# Tuning a minibinder against a MarR family regulator

An arginine on a loop, followed in the chain by a leucine and a tryptophan, marks the binding site on this target, a bacterial MarR family transcriptional regulator.

Target sequence: MTDIKLQRVYTNPSGSYDDGWRIYVDRLWPRGESKAKFHYDYWAKDIAPSAELREWFHADPQNRWPDFARKYMSELQTNPAIEDLTTQIRRHQHVTLLYSSHDTEHNNATVLAEYLHKKIE

The starting minibinder, 66 residues long: QDYLDPEDEAHFQKVLEKAKKNPEAAAAVEALMKELAGKSRYAIYYRIMNALLDFQQKEGGFDFMQ

The two are predicted to dock like this:
């Protein structure tokens, strides 16, 4: 059973040994990070919310979180990138999903983790 | 919102400056700016950054994002 945890990229960009397989799940490169300093094993950029959904959410994030979570969950249901991502996850005992948002509770990685727990387990 | 936070704006300007040095990237940015006229600053930022990321990965070797 793969253990999935979430971590903001900026907390420890180079990672630690107990992170396991480090998967970056945002579409944009993390601001201020270099390739030398930011370690990830897999960049799942195609799993990120669509540009349209992201733009819509950003216009009013305080009021749009529940709808964003539902809409992103719906995008995941039909996203072909799910197969590659679940393959990566099943091959490792420990996985860390990396995200860049300042909001540790209301971000795409939290929705993705919920989806993955249901899909794999 | 019709503006970016200062860190995103500074990063956007650095990326745009780098894009000017590549004629194909500069043309793509110009076309997107025209297509996105009237959109919020955040939407313009997000779409151009995504387009340049895709361009960088297809072309290789040129790094807009650092």

Every structure and binding outcome here is predicted, not measured. The binder lays its third helix across the site, including that arginine, target Arg27, while its first helix reaches target Arg31.

## 1. N50E

Binder Asn50 hydrogen-bonds to target Arg27. What does glutamate do in its place?

The mutant scores level with the starting design and is set aside. Glu50 forms a salt bridge with Arg27, apparently an even trade for the hydrogen bond.

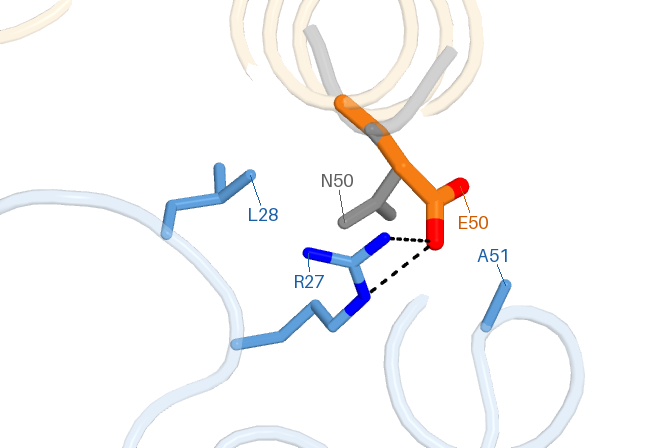
N50E with target Arg27, Leu28 and Ala51; the old side chain is gray, the new one orange and the target's residues blue. Here and below, any dashes link polar atoms that lie close in one sampled model; the description keeps to bonds found in a majority of the models.

## 2. Y42H+Y45T

Binder Tyr42 hydrogen-bonds to target Arg54 and rests against Glu55 and His58; binder Tyr45 grazes target Leu28. What if both shrink?

Predicted affinity falls. No reliable binding pose emerges, so contacts cannot explain the loss or single out either mutation.

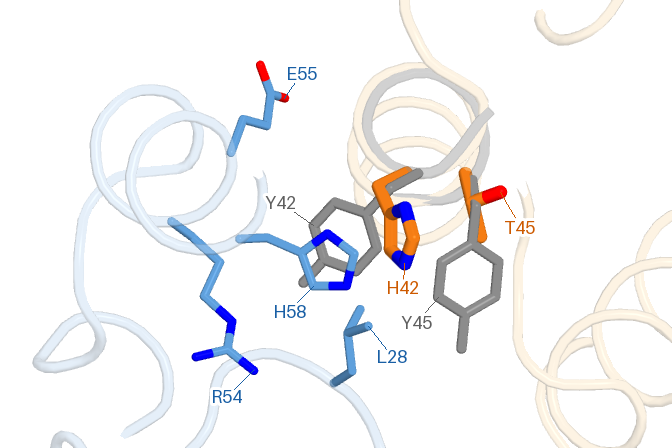
Y42H+Y45T laid onto the earlier pose, with target Leu28, Arg54, Glu55 and His58.

## 3. L53T

Binder Leu53 lies against target Arg27 and Trp43. How does threonine compare?

It scores above the start and is carried forward. Thr53 touches only Trp43, which binder Gln57 now reaches too. The smaller side chain may leave Arg27 more room.

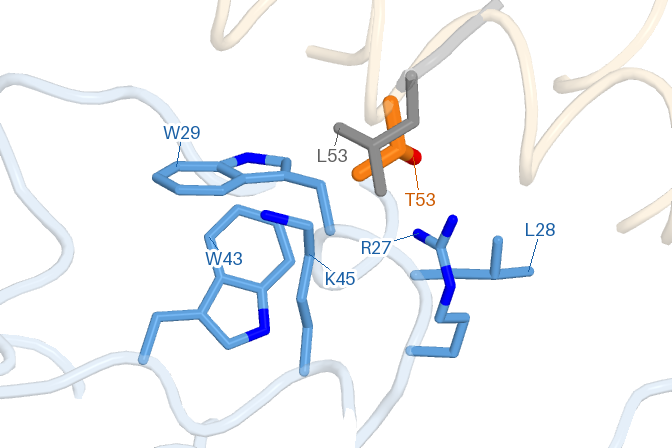
L53T with target Arg27, Leu28, Trp29, Trp43 and Lys45.

## 4. N50E

With Thr53 in place, binder Asn50 touches target Arg27 and makes a backbone hydrogen bond with it. What does glutamate do now?

Predicted affinity rises sharply, making L53T+N50E the best design so far. Glu50 forms a salt bridge with Arg27 and also contacts target Leu28. Since this mutation was neutral beside Leu53, threonine probably lets the charged pair settle more favorably.

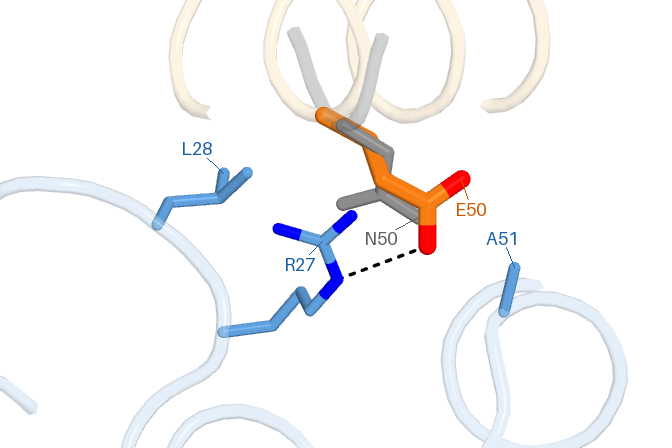
N50E with target Arg27, Leu28 and Ala51.

## 5. Y42N

Binder Tyr42 sits against target Arg54, Glu55 and His58. What follows from substituting asparagine?

The mutant scores below the best design so far. Asn42 keeps His58 and hydrogen-bonds to the Glu55 backbone, but binder Tyr46 shifts away from target Arg27, Ala51 and Arg54. The ring at 42 may both cover the target helix and position its neighbor.

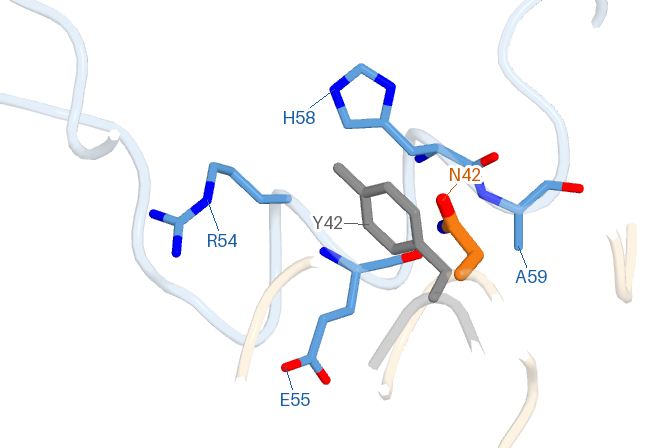
Y42N with target Arg54, Glu55, His58 and Ala59.

## 6. D54G

Binder Asp54 forms salt bridges with target Arg27 and Lys45. How does glycine fare?

Predicted affinity falls. Gly54 only brushes Lys45. The lost charge pairing is the likely cause, though glycine also tends to loosen helices.

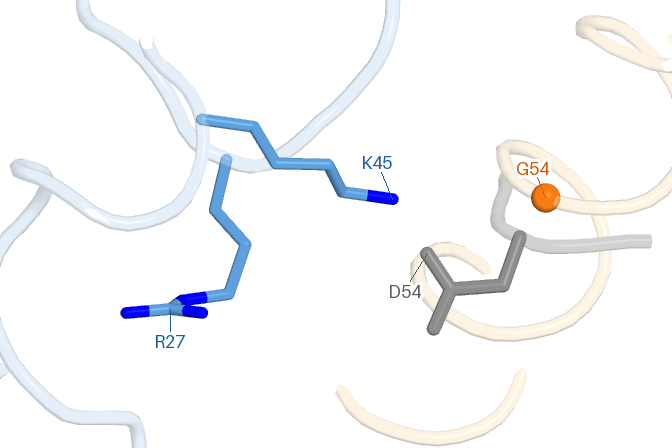
D54G with target Arg27 and Lys45.

## 7. E50Y

Binder Glu50 pairs with target Arg27 and touches Leu28. What happens with tyrosine?

This mutant scores far below the best design so far. Tyr50 reaches further, to target Ser50, Ala51 and the Pro49 backbone, but the salt bridge is gone. Extra contact apparently cannot replace the charge.

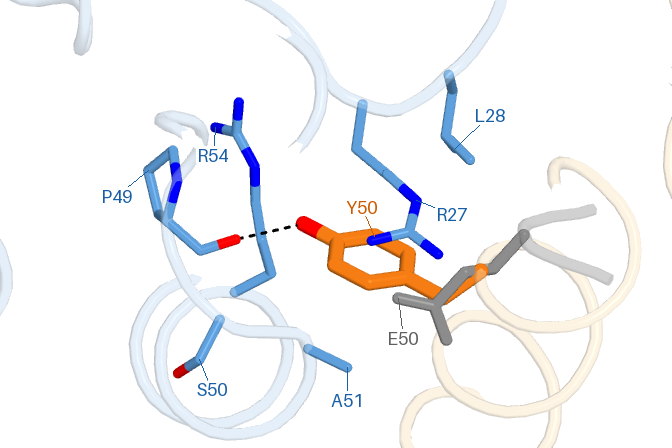
E50Y with target Arg27, Leu28, Pro49, Ser50, Ala51 and Arg54.

## 8. R47V+Q66Y

Binder Arg47 touches target Ala51 and pairs with Glu52 and Glu55; binder Gln66 meets target Glu33 and Ser34. What do valine and tyrosine bring?

Predicted affinity falls. Val47 makes no lasting contact, while Tyr66 keeps glutamine's partners. The lost salt bridges are a plausible cause, but neither mutation is tested alone.

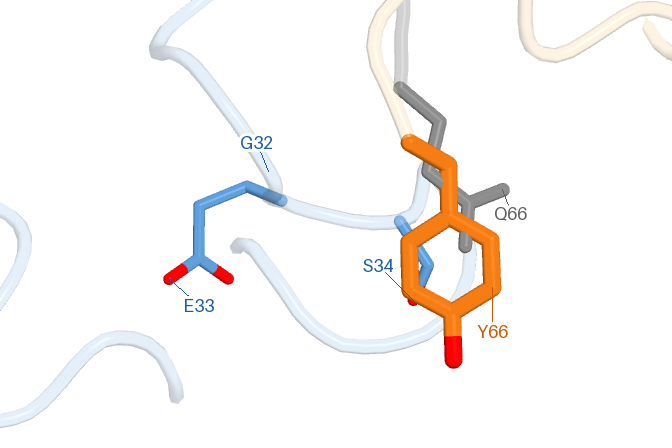
Q66Y with target Gly32, Glu33 and Ser34.

## 9. M49F

Binder Met49 leans on target Leu28. How does phenylalanine compare?

Predicted affinity falls steeply. Phe49 still touches Leu28, so the contacts offer no explanation. Perhaps a rigid ring fits less well than flexible methionine.

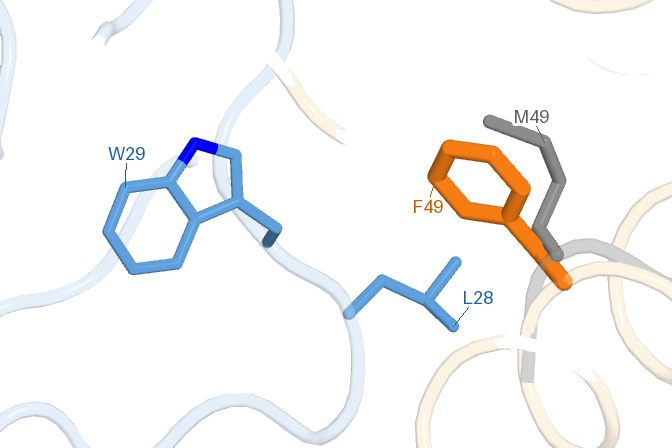
M49F with target Leu28 and Trp29.

## 10. Y42N+Q56E

Binder Tyr42 covers target Arg54, Glu55 and His58; binder Gln56 skims target Trp29 and Lys35. What results from changing both?

The pair scores below the best design so far. Asn42 hardly reaches the target, Glu56 has no stable partner, and binder Tyr46 shifts again. The resemblance to Y42N alone points to the missing ring.

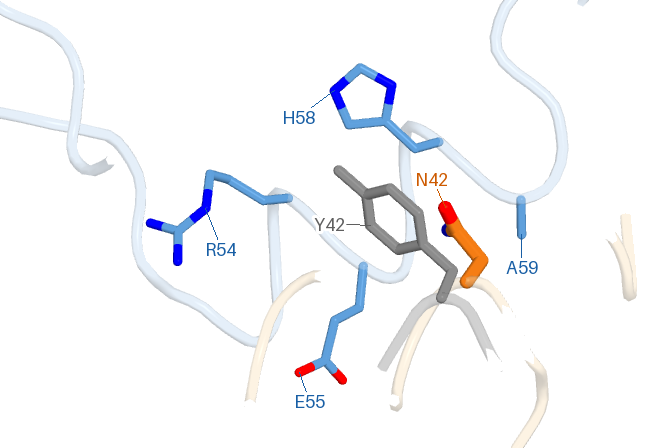
Y42N with target Arg54, Glu55, His58 and Ala59.

## 11. H11G+Q57S

Binder His11 rests on target Arg31; binder Gln57 touches target Trp43 and hydrogen-bonds to Lys45. What if both are shortened?

Predicted affinity holds about steady, and neither mutation is kept. Both positions nearly lose contact, but binder Tyr45 and Met49 take up Arg31, possibly compensating.

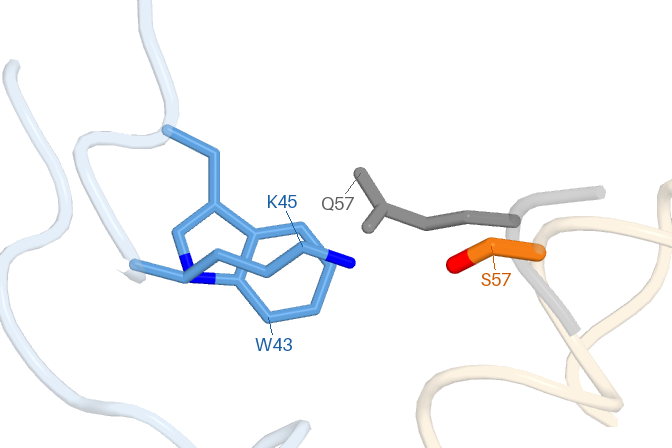
Q57S with target Trp43 and Lys45.

## 12. Y42F

Binder Tyr42 lies along target Arg54, Glu55 and His58. What does removing its hydroxyl do?

The mutant scores about the same, so tyrosine stays. Phe42 keeps the same partners, suggesting that the ring matters more than the hydroxyl.

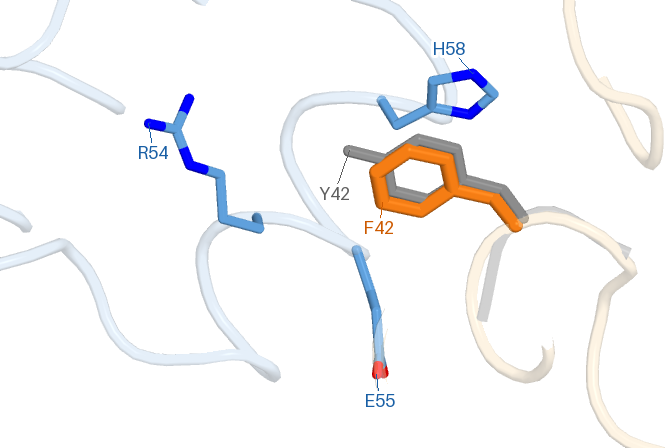
Y42F with target Arg54, Glu55 and His58.

## 13. Y46N+E50A

Binder Tyr46 contacts target Arg27, Leu28, Ala51 and Arg54, while binder Glu50 pairs with Arg27. How do asparagine and alanine fare?

Predicted affinity falls. Asn46 hydrogen-bonds to target Arg54 and Glu55, and Ala50 scarcely reaches the target. The new bonds apparently do not repay the loss of both ring and salt bridge, whose separate costs are unknown.

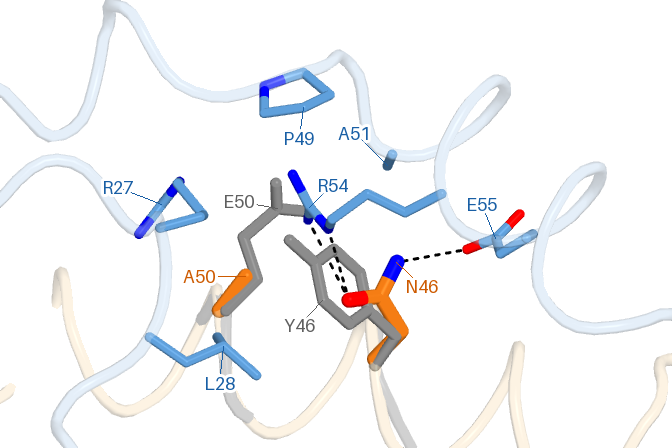
Y46N+E50A with target Arg27, Leu28, Pro49, Ala51, Arg54 and Glu55.

## 14. M49L+D54A

Binder Met49 touches target Leu28, and binder Asp54 bridges target Arg27 and Lys45. What happens with leucine and alanine?

The mutant scores far below the best design so far. Leu49 keeps Leu28, but Ala54 has no steady partner. Losing the salt bridges probably hurts, as with D54G, and leucine may add to the cost.

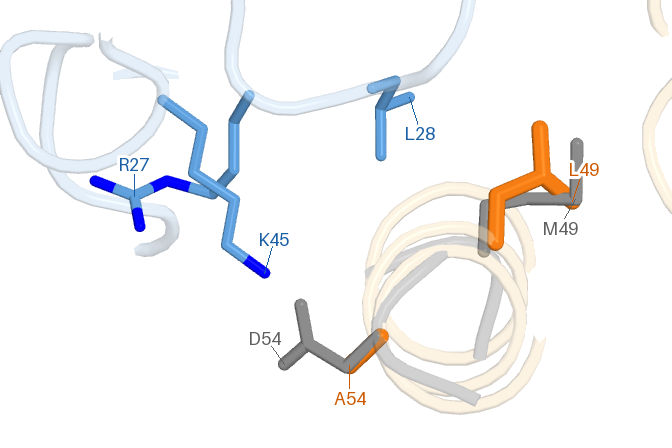
M49L+D54A with target Arg27, Leu28 and Lys45.

## 15. Q56F

Binder Gln56 lightly touches target Trp29 and Lys35. What does an aromatic ring do here?

Predicted affinity is essentially unchanged, and glutamine stays. Phe56 finds no lasting contact, so this position probably lies outside the working interface.

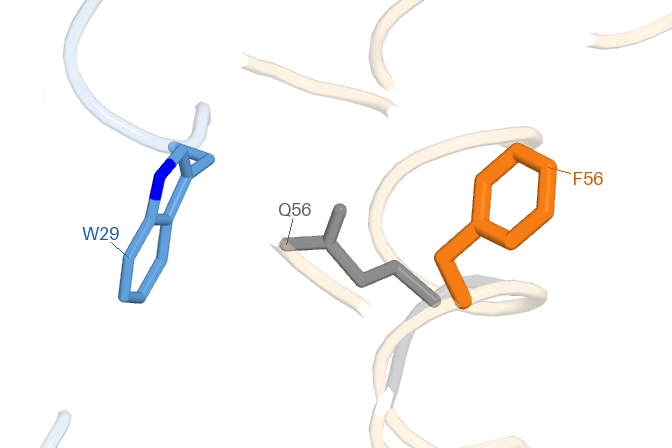
Q56F with target Trp29.

## 16. Q56E+Q57E

Binder Gln56 grazes target Trp29 and Lys35; binder Gln57 meets target Trp43 and hydrogen-bonds to Lys45. What if both become acidic?

Predicted affinity rises, and both mutations are carried forward. Glu57 keeps Trp43 and forms a salt bridge with Lys45, while binder Phe62 settles against target Trp29, Lys35 and Trp43. Glu56 has no steady contact. The new bridge and packing may explain the gain, though neither mutation is isolated.

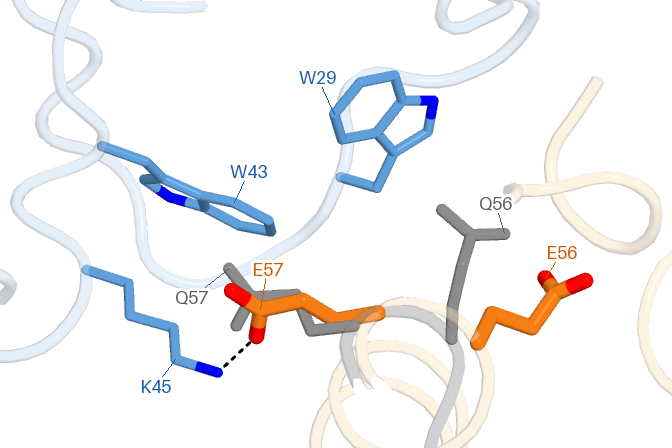
Q56E+Q57E with target Trp29, Trp43 and Lys45.

## 17. H11G

Binder His11 lies against target Arg31. How does glycine fare on its own?

It scores level with the best design so far and is not kept. Gly11 hardly meets Arg31 and binder Glu7 loses its salt bridge there, but binder Tyr45 and Met49 step in again. This arginine seems to accept alternative partners.

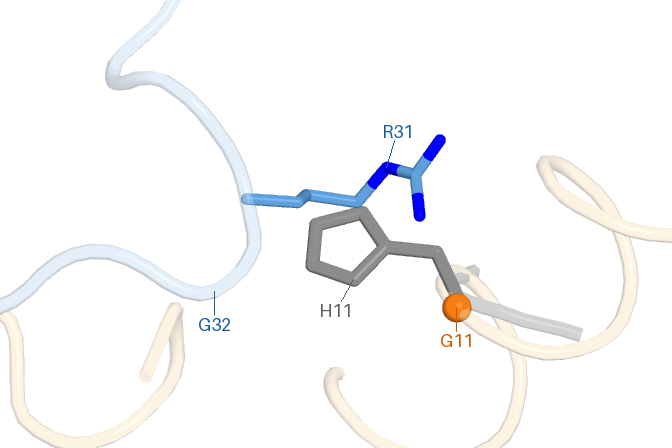
H11G with target Arg31 and Gly32.

## 18. T53M

Binder Thr53 now hydrogen-bonds to the backbone of target Trp29 and touches Trp43. What does methionine change?

Predicted affinity falls a long way. Met53 contacts target Arg27, Leu28, Trp29 and Trp43, but the hydrogen bond disappears, binder Glu57 leaves Trp43, and binder Met65 loses its backbone bond to target Gly32. Like the original leucine, methionine may crowd this spot.

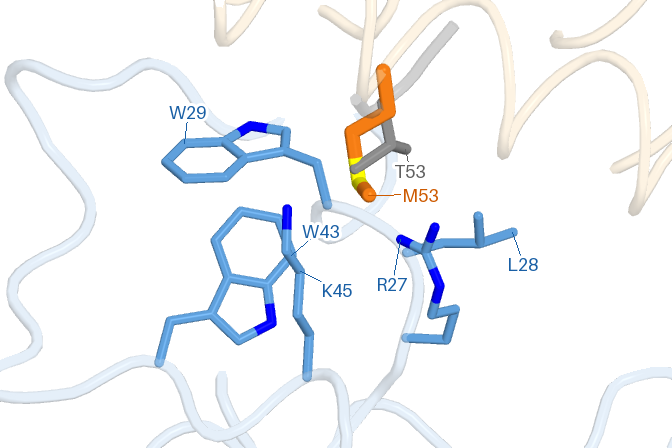
T53M with target Arg27, Leu28, Trp29, Trp43 and Lys45.

## 19. H11E+D54T

Binder His11 touches target Arg31, and binder Asp54 pairs with target Arg27 and Lys45. How do glutamate and threonine compare?

The mutant scores far below the best design so far. Glu11 still touches Arg31, but Thr54 makes no salt bridges, and binder Glu50, Thr53 and Glu57 each lose contacts. Other replacements of Asp54 suggest that the missing acid matters, although H11E may contribute.

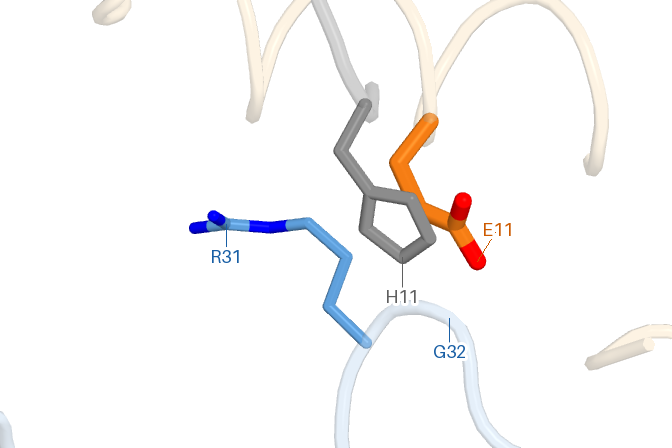
H11E with target Arg31 and Gly32.

## What the target wants

The best design overall is mutant 16, which carries N50E+L53T+Q56E+Q57E and scores far above the start, with a confidently predicted interface.

Final sequence: QDYLDPEDEAHFQKVLEKAKKNPEAAAAVEALMKELAGKSRYAIYYRIMEALTDFEEKEGGFDFMQ

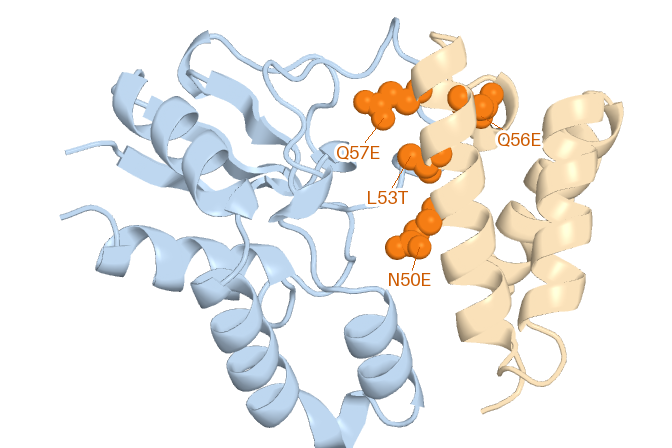
The final complex, with the target pale blue, the binder pale orange and the side chains that differ from the start as orange spheres.

The predictions favor an acidic stripe along the binder's third helix: Glu50, Asp54 and Glu57, facing target Arg27 and Lys45. Within it, they prefer small, polar threonine at 53, beside target Trp29 and Trp43. Glu50 pays off only once that threonine has replaced leucine.

Further along the binder, they favor tyrosine or phenylalanine at 42 against the target helix, and methionine at 49 against target Leu28. Binder Tyr46 and Arg47, the latter facing target Glu55, also look worth keeping, though the evidence comes from paired mutations. Binder position 11 tolerates glycine, and 56 accepts quite different side chains.

The predictions argue against removing the acids at binder positions 50 and 54, shrinking the ring at 42, or adding bulk at 49 or 53, even when the larger residue touches more of the target.